Side-chain changes in a minibinder against the thioesterase YciA

The target is the acyl-CoA thioesterase YciA: MAGIDRQITLRFLSEPADVNFGGKVHGGAVMKWIDLAAYACAAGWSGKYCITAYAGGIRFVQPILVGNIVEVSAKVIYTGKTSMHIGIDVRAGDPKVSERHLTTHCIVIMVAVDEQGQPTPVPEWVPQTENDIHLRDSALRLMEMRKKIGAEMEAHVQK

The starting design is an 86-residue minibinder: NREKALKRFMELAIGSELYEKYKKYFKSEIEHRAFLYFAADEWFDTLSDEEIEEIAKGDNPEVDKEAIRRFEVYFLYILAGYLLLH

Predicted starting complex, target first:
Amino acid sequence: MAGIDRQITLRFLSEPADVNFGGKVHGGAVMKWIDLAAYACAAGWSGKYCITAYAGGIRFVQPILVGNIVEVSAKVIYTGKTSMHIGIDVRAGDPKVSERHLTTHCIVIMVAVDEQGQPTPVPEWVPQTENDIHLRDSALRLMEMRKKIGAEMEAHVQK
Amino acid sequence: NREKALKRFMELAIGSELYEKYKKYFKSEIEHRAFLYFAADEWFDTLSDEEIEEIAKGDNPEVDKEAIRRFEVYFLYILAGYLLLH
């Protein structure tokens, strides 16, 4: 039911097909996993087909090794009228131990569309905890920074 | 009114050379238009009330031409974030 499930986590083993020659998962594979998790989260929240509009705030913290358990956590951290900002944390670790360490963080913006492909309203996500408020504020700050940079670039393109 | 201006601007953008110029980066018209809407909606938050009102009026072709030119700068900046996943 739309507007109920805010979060999803995908879990799997990284495979040889995901790695470069150095035994590390290549960044393209990580970005693919992020996109899949963001879609699943946004589609679950909105009850609609969703289009990926933007990814930003990307931090690559540590590499992922072949054979690691990978956990891709996706959750809604801000809603606009037709958009959802999805906070993504990628964690990984050796399946023989319990530790999972953060490897990648980013925010993906998804837009819900109706059957005609038109942007359509999504349920509002309302923060419930102090951490929810912190996450929402982070999404809002990144959004404001993006807009400021865009406006400055326009000013410098005067003829 | 912001909603009126944004609706009108979307029509301008879809009918513009900007739309055809960047069409190749999108898998479908649906994805292209959804991205375009996202970018335009964000860009409108950077505009003054007066700028929004001028776009809403639709009685000055030079306003429209300048709006598309300025929007392309913002659009390209946002497109980079889109292409990270595509």

The site includes a target strand running from Ile51 to Ala55, a loop around Gly117, and a helical stretch from Arg146 to Glu154. The binder meets it mainly with helices 3 and 5. Structures and outcomes here are all computed: a prediction, not an assay, decides each comparison. Every trial mutates the current lead, initially the starting design, and is compared with it.

In trial 1, p.Glu31Val with p.Leu84Arg is predicted to be neutral for binding. On helix 3, Glu31 rests against target Ile51, which the shorter valine hardly reaches. On helix 5, Leu84 only grazes the target, whereas arginine donates a hydrogen bond to the backbone of target Ala55. The loss and gain may offset each other, and neither mutation is kept.

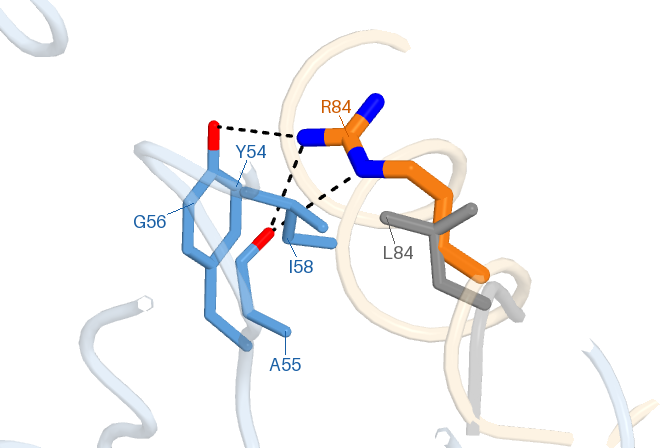
The p.Leu84Arg mutation beside target Tyr54, Ala55, Gly56 and Ile58, with the old side chain gray, the new one orange and target residues blue. Throughout, dashed lines are the polar contacts of just the one model drawn; the text goes by what most predictions agree on, which may be fewer bonds.

In trial 2, the variant with p.Glu42Trp and p.Gly81Leu is predicted to bind the target far worse. In the current lead, Glu42 forms a salt bridge with target Arg146, and the backbone of Gly81 hydrogen-bonds to that of target Ala55. Tryptophan cannot supply the negative charge, and leucine adds bulk near the strand. The variant has no reliable modelled placement, so the cause stays uncertain. Both are dropped.

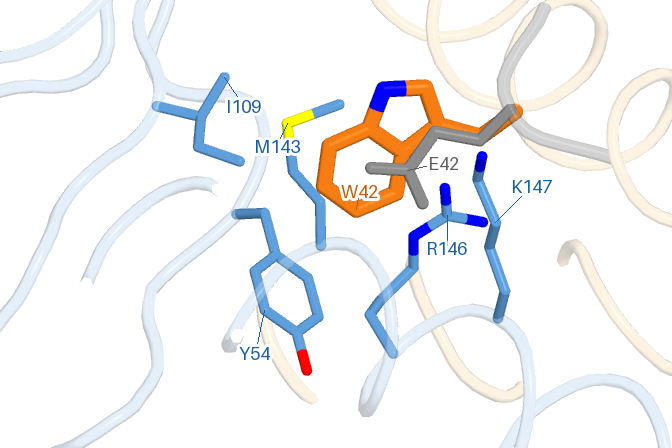
The p.Glu42Trp mutation with target Tyr54, Ile109, Arg146 and Lys147.

In trial 3, the thing to know about p.Ile30Met with p.Gly81Phe is that the pair leaves the predicted interaction about the same. Ile30 touches target Gly117, and the longer methionine also reaches target Tyr49 and Val113. Phe81 exchanges glycine's backbone hydrogen bond for packing against target Tyr54. Position 81 can therefore accept bulk in this pairing, which hints that size there does not alone explain trial 2. The current lead stays.

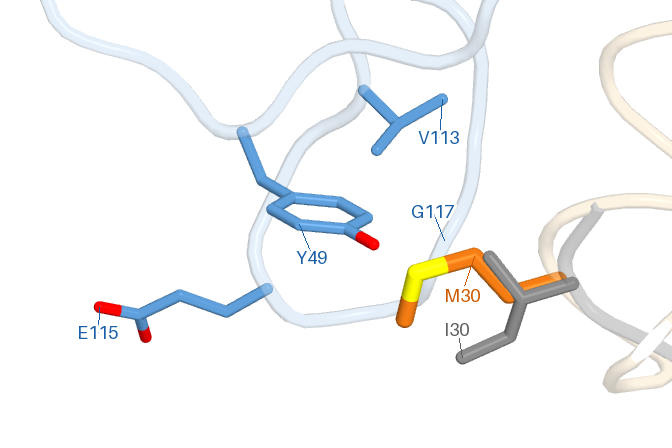
The p.Ile30Met mutation with target Tyr49, Val113, Glu115 and Gly117.

In trial 4, carrying p.Phe38Leu and p.Leu85Phe, the modelled complex appears less stable than the current lead. Phe38 normally covers target Ala53, Tyr54, Ile109 and Val111, while Leu85 fits among target Met31, Asp35, Thr52, Ala55 and Val108. Leucine may underfill the first site, or phenylalanine may crowd the second. The variant's position on the target is too uncertain to tell, and it is set aside.

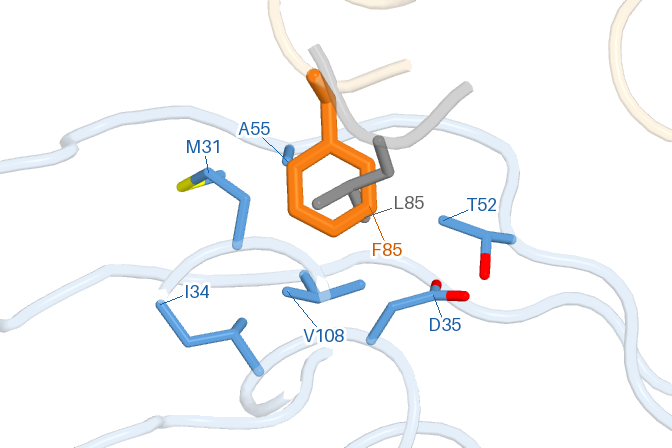
The p.Leu85Phe mutation with target Met31, Asp35, Thr52, Ala55 and Val108.

In trial 5, the variant with p.Thr46Ile and p.Tyr77His is predicted to form a tighter complex than the current lead. Ile46 keeps threonine's contacts with target Lys147 and Ala151 but offers a wholly nonpolar surface. His77 preserves tyrosine's packing against target Arg146, Ile149, Gly150 and Met153, and adds a hydrogen bond to the Arg146 backbone. A compact ring with a polar nitrogen plausibly suits this helix face, though either mutation could drive the gain. Both are carried forward.

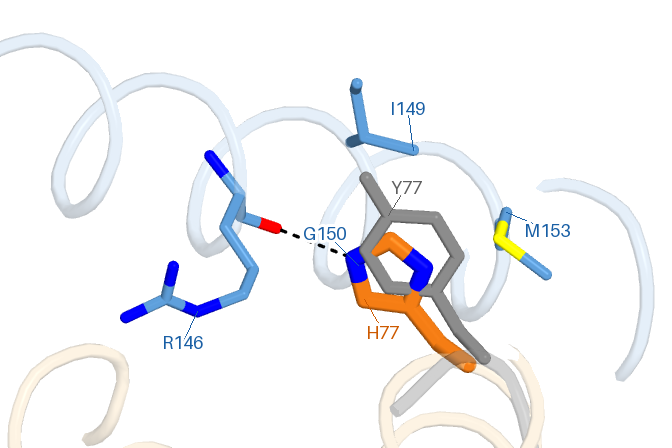
The p.Tyr77His mutation with target Arg146, Ile149, Gly150 and Met153.

In trial 6, p.Ile46Trp with p.His77Leu is predicted to be unfavorable for binding. Trp46 still touches target Lys147 but loses Ala151, despite its greater size. Leu77 cannot make histidine's hydrogen bond to target Arg146 and also loses contact with target Gly150. Both side chains seem to match the target helix less closely, so Ile46 and His77 remain.

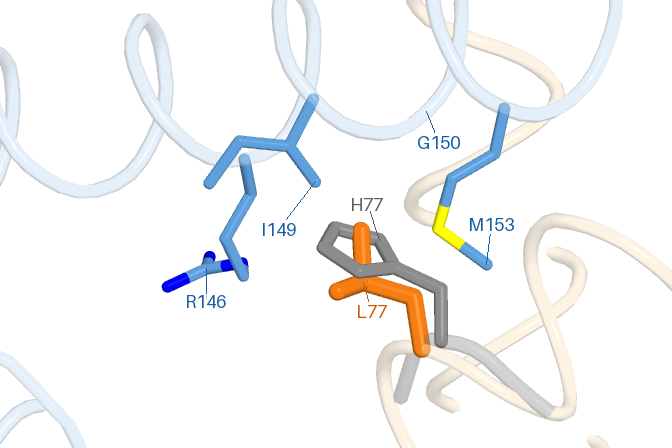
The p.His77Leu mutation with target Arg146, Ile149, Gly150 and Met153.

In trial 7, the variant with p.Ile78Gln and p.Leu84Val is expected to bind the target worse. Ile78 lies against target Tyr54 and Arg146; glutamine gives up that packing for a hydrogen bond to Arg146. Val84 settles against target Ala55, but the binder's His77 loses both its hydrogen bond and its packing with target Arg146. The new polar contact may come at its neighbor's expense. Neither mutation is kept.

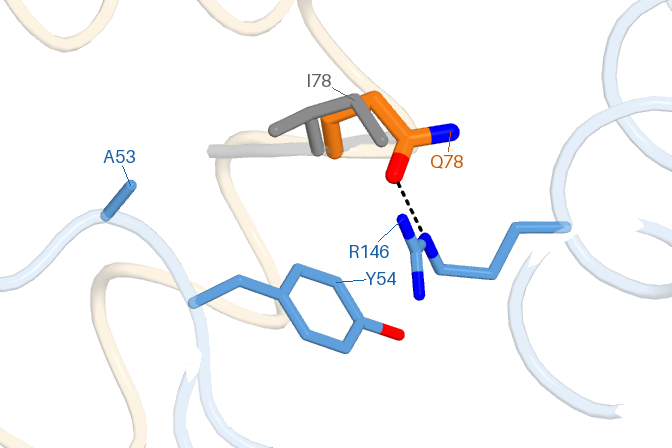
The p.Ile78Gln mutation with target Ala53, Tyr54 and Arg146.

In trial 8, the thing to know about p.Phe38Val with p.Trp43His is that the pair greatly weakens the predicted interaction. Of the target residues under Phe38, valine reaches only Ala53, leaving Tyr54, Ile109 and Val111. His43 packs against and hydrogen-bonds to target Glu154, which Trp43 only brushes in the current lead. Since that position gains contact, lost hydrophobic coverage at 38 is the likelier cause. The variant is dropped.

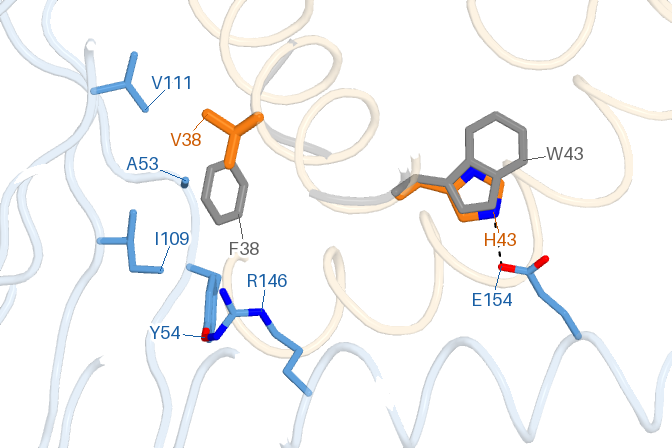
The p.Phe38Val and p.Trp43His mutations with target Ala53, Tyr54, Ile109, Val111, Arg146 and Glu154.

In trial 9, carrying p.Leu6Tyr and p.Ala34Gly, the modelled complex appears more stable than the current lead. Position 6, on helix 1, makes no lasting target contact with either side chain. Position 34 trades alanine's packing on target Ile51 for a backbone hydrogen bond with target Gly117. Nearby, the binder's Ile30 gains target Tyr49 and Glu115, and its Glu31 hydrogen-bonds to that tyrosine. Removing a methyl group may let helix 3 approach the loop more closely, although an indirect effect of Tyr6 is possible. This variant becomes the current lead.

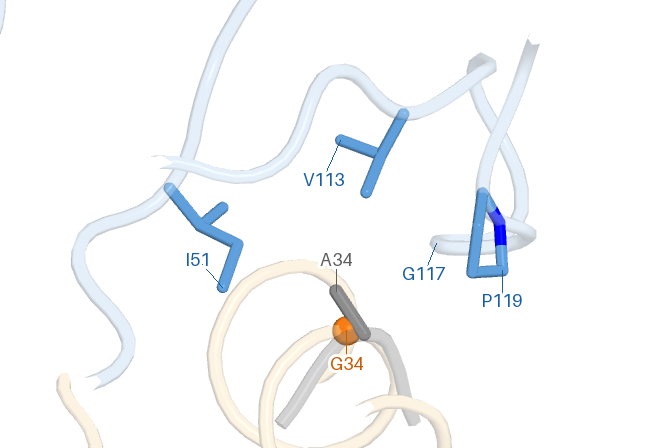
The p.Ala34Gly mutation with target Ile51, Val113, Gly117 and Pro119.

In trial 10, the variant with p.Ile46Tyr and p.Leu85Val is predicted to form a looser complex than the current lead. Tyr46 touches target Lys147 as well as Ala151, where Ile46 at this stage touches only the latter, but the binder's Asp45 loses its packing on Lys147. Val85 retains target Met31, Asp35 and Ala55 while losing Thr52 and Val108, suggesting that it is too short for this patch. Neither is adopted.

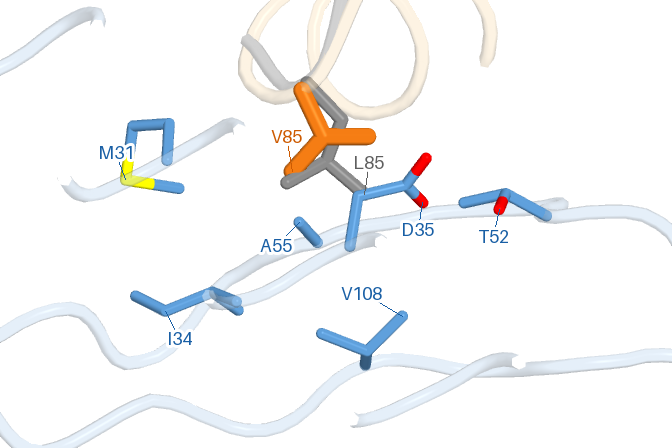
The p.Leu85Val mutation with target Met31, Asp35, Thr52, Ala55 and Val108.

In trial 11, p.Phe38Ile with p.His77Val is predicted to be strongly unfavorable for binding. Both replace rings with smaller, branched side chains. That puts at risk the packing of Phe38 on target Ala53, Ile109 and Val111, and removes the group that hydrogen-bonds to target Arg146. No dependable bound arrangement emerges, so this reading rests on the old contacts. Both rings stay.

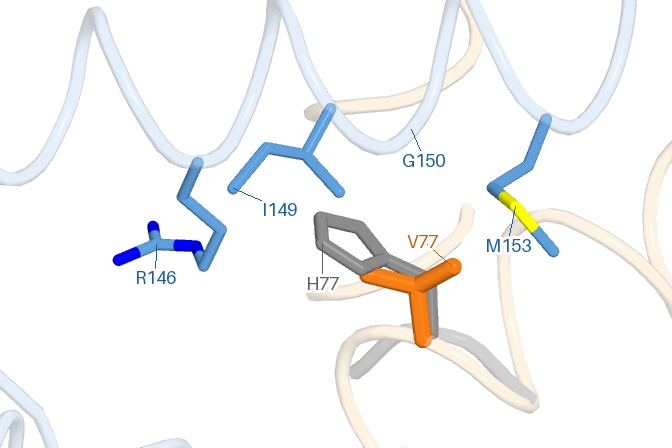
The p.His77Val mutation with target Arg146, Ile149, Gly150 and Met153.

In trial 12, the variant with p.Ile30Val and p.Tyr82Ile is expected to bind the target better. Val30 keeps target Tyr49 and Gly117 but lets go of Glu115. On helix 5, Ile82 retains tyrosine's contacts with target Thr52 and Ala53 and adds Tyr54. A branched aliphatic group may fit this strand better than a long aromatic one, though the two mutations are not tested separately. Both enter the current lead.

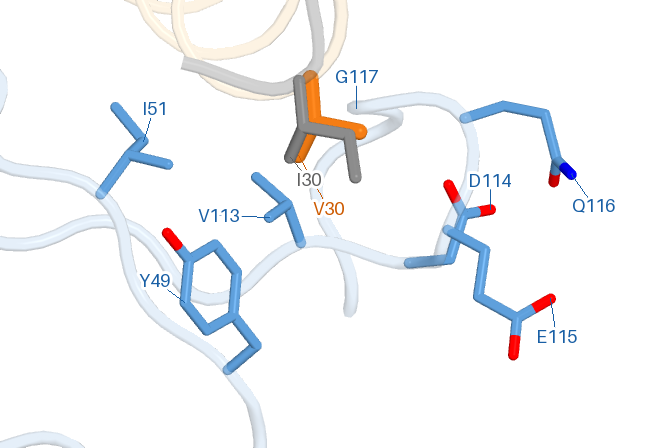
The p.Ile30Val mutation with target Tyr49, Ile51, Val113, Glu115 and Gly117.

In trial 13, the thing to know about p.Glu42Asp with p.Tyr74Gln is that the pair sharply weakens the predicted interaction. Aspartate keeps the charge of Glu42 but is one carbon shorter, perhaps too short to pair with target Arg146. Glutamine removes the ring that Tyr74 lays against target Lys147 and Gly150. The variant cannot be placed with confidence, leaving both explanations tentative, and it is not kept.

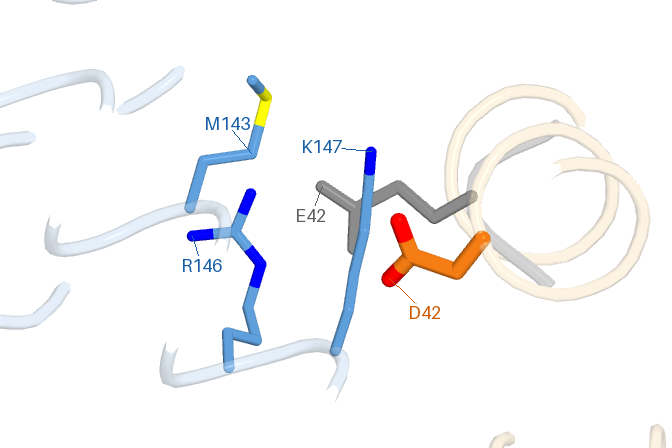
The p.Glu42Asp mutation with target Met143, Arg146 and Lys147, the variant being laid onto the earlier design's pose.

In trial 14, carrying p.Leu12Val and p.Phe35Trp, the modelled complex appears much less stable than the current lead. Position 12, on helix 1, has no persistent target contact before or after. Trp35 packs on target Ala53, as phenylalanine does, and adds a hydrogen bond to its backbone. However, the binder's Glu31 loses its hydrogen bond to target Tyr49, and its Arg33 trades packing on target Gly117 for a hydrogen bond to the Gln116 backbone. The larger ring may shift helix 3. Both mutations are dropped.

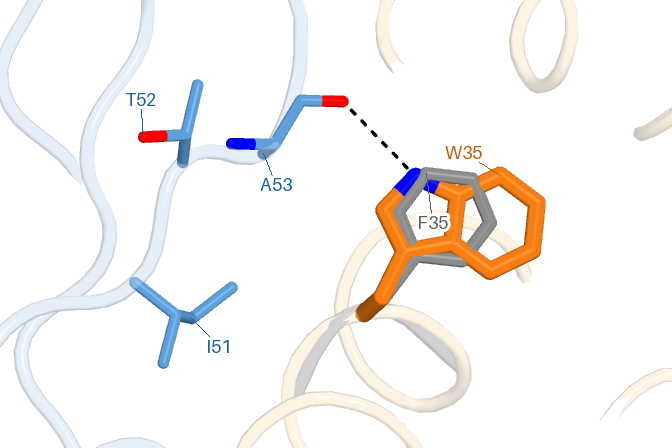
The p.Phe35Trp mutation in trial 14, with target Ile51, Thr52 and Ala53.

In trial 15, the variant with p.Glu29Asp and p.Phe35Trp is predicted to form a less tight complex than the current lead. Neither acid at position 29 steadily touches the target. Trp35 again hydrogen-bonds to target Ala53, with the same changes at binder Glu31 and Arg33, and the binder's Ile78 also loses target Arg146. The repeated pattern points toward tryptophan, and the current lead stays.

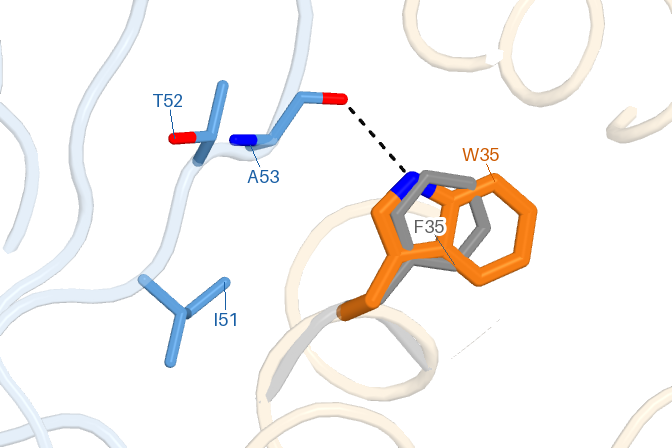
The p.Phe35Trp mutation in trial 15, with target Ile51, Thr52 and Ala53.

In trial 16, p.Phe35Trp with p.Asn60Asp is predicted to be unfavorable for binding. Position 60 sits in a binder loop with no sustained target contact. The Trp35 hydrogen bond and the rearrangement at binder Glu31 and Arg33 recur, while the binder's Val73 loses target Met153. Tryptophan is the likely shared liability across these three different pairings, though the contacts do not explain why trial 14 fares worst. Neither mutation is kept.

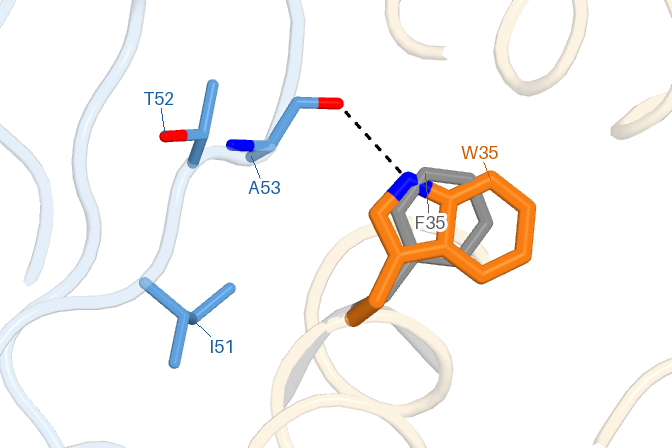
The p.Phe35Trp mutation in trial 16, with target Ile51, Thr52 and Ala53.

In trial 17, the variant with p.Tyr37Ile and p.Ile82Leu is predicted to bind the target far worse. Ile37 still packs on target Gln118 and Pro119 but cannot make tyrosine's hydrogen bond to Gln118. Leu82 keeps target Thr52 and Ala53 but loses Tyr54, suggesting that branching matters even at equal size. The binder's Trp43 also loses a hydrogen bond to target Glu154, so the disturbance may extend along helix 3. The variant is set aside.

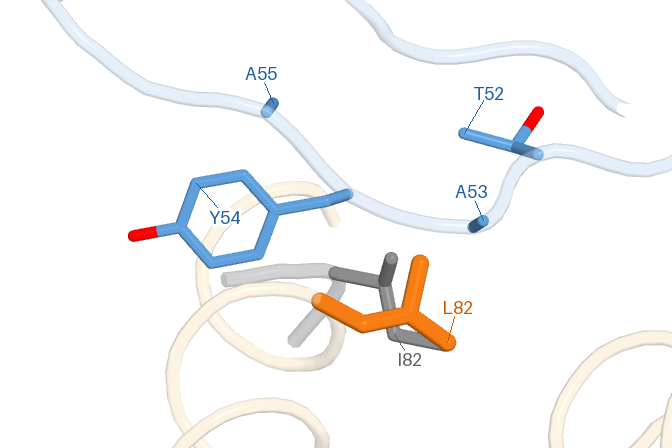
The p.Ile82Leu mutation with target Thr52, Ala53, Tyr54 and Ala55.

The best design overall comes from trial 12 and carries p.Leu6Tyr, p.Ile30Val, p.Ala34Gly, p.Thr46Ile, p.Tyr77His and p.Tyr82Ile. It is predicted to bind far better than the starting design, with a confidently modelled interface.

Its sequence is: NREKAYKRFMELAIGSELYEKYKKYFKSEVEHRGFLYFAADEWFDILSDEEIEEIAKGDNPEVDKEAIRRFEVYFLHILAGILLLH

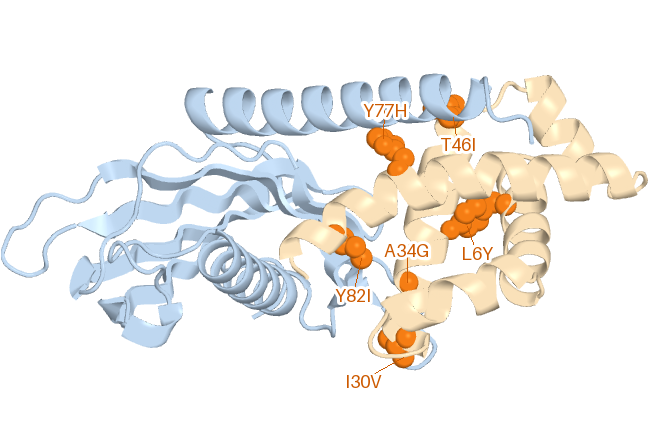
The whole final complex, with the target pale blue, the binder pale orange and side chains that differ from the start as orange spheres.

Along the target's strands, the predictions favor well-fitted hydrophobic side chains: Phe38 over target Ala53, Ile109 and Val111, Phe35 against target Ala53, Ile82 along target Thr52 to Tyr54, and Leu85 by target Met31. Near the target's Gly117 loop they favor a small residue, Gly34, flanked by Val30 and the hydrogen-bonding Tyr37. Against the target helix they favor Glu42, a long acid that reaches target Arg146, and His77, a ring that both packs and hydrogen-bonds, supported by the packing of Ile46, Tyr74 and Ile78.

The predictions disfavor variants with smaller aliphatic residues at binder position 38, tryptophan at 35, large aromatics at 46, or replacements for Glu42, His77 and Leu85. Because all mutations come in pairs, these preferences are inferences. Above all, they favor new contacts that preserve their neighbors, since an added hydrogen bond often accompanies weaker predicted binding when surrounding packing is lost.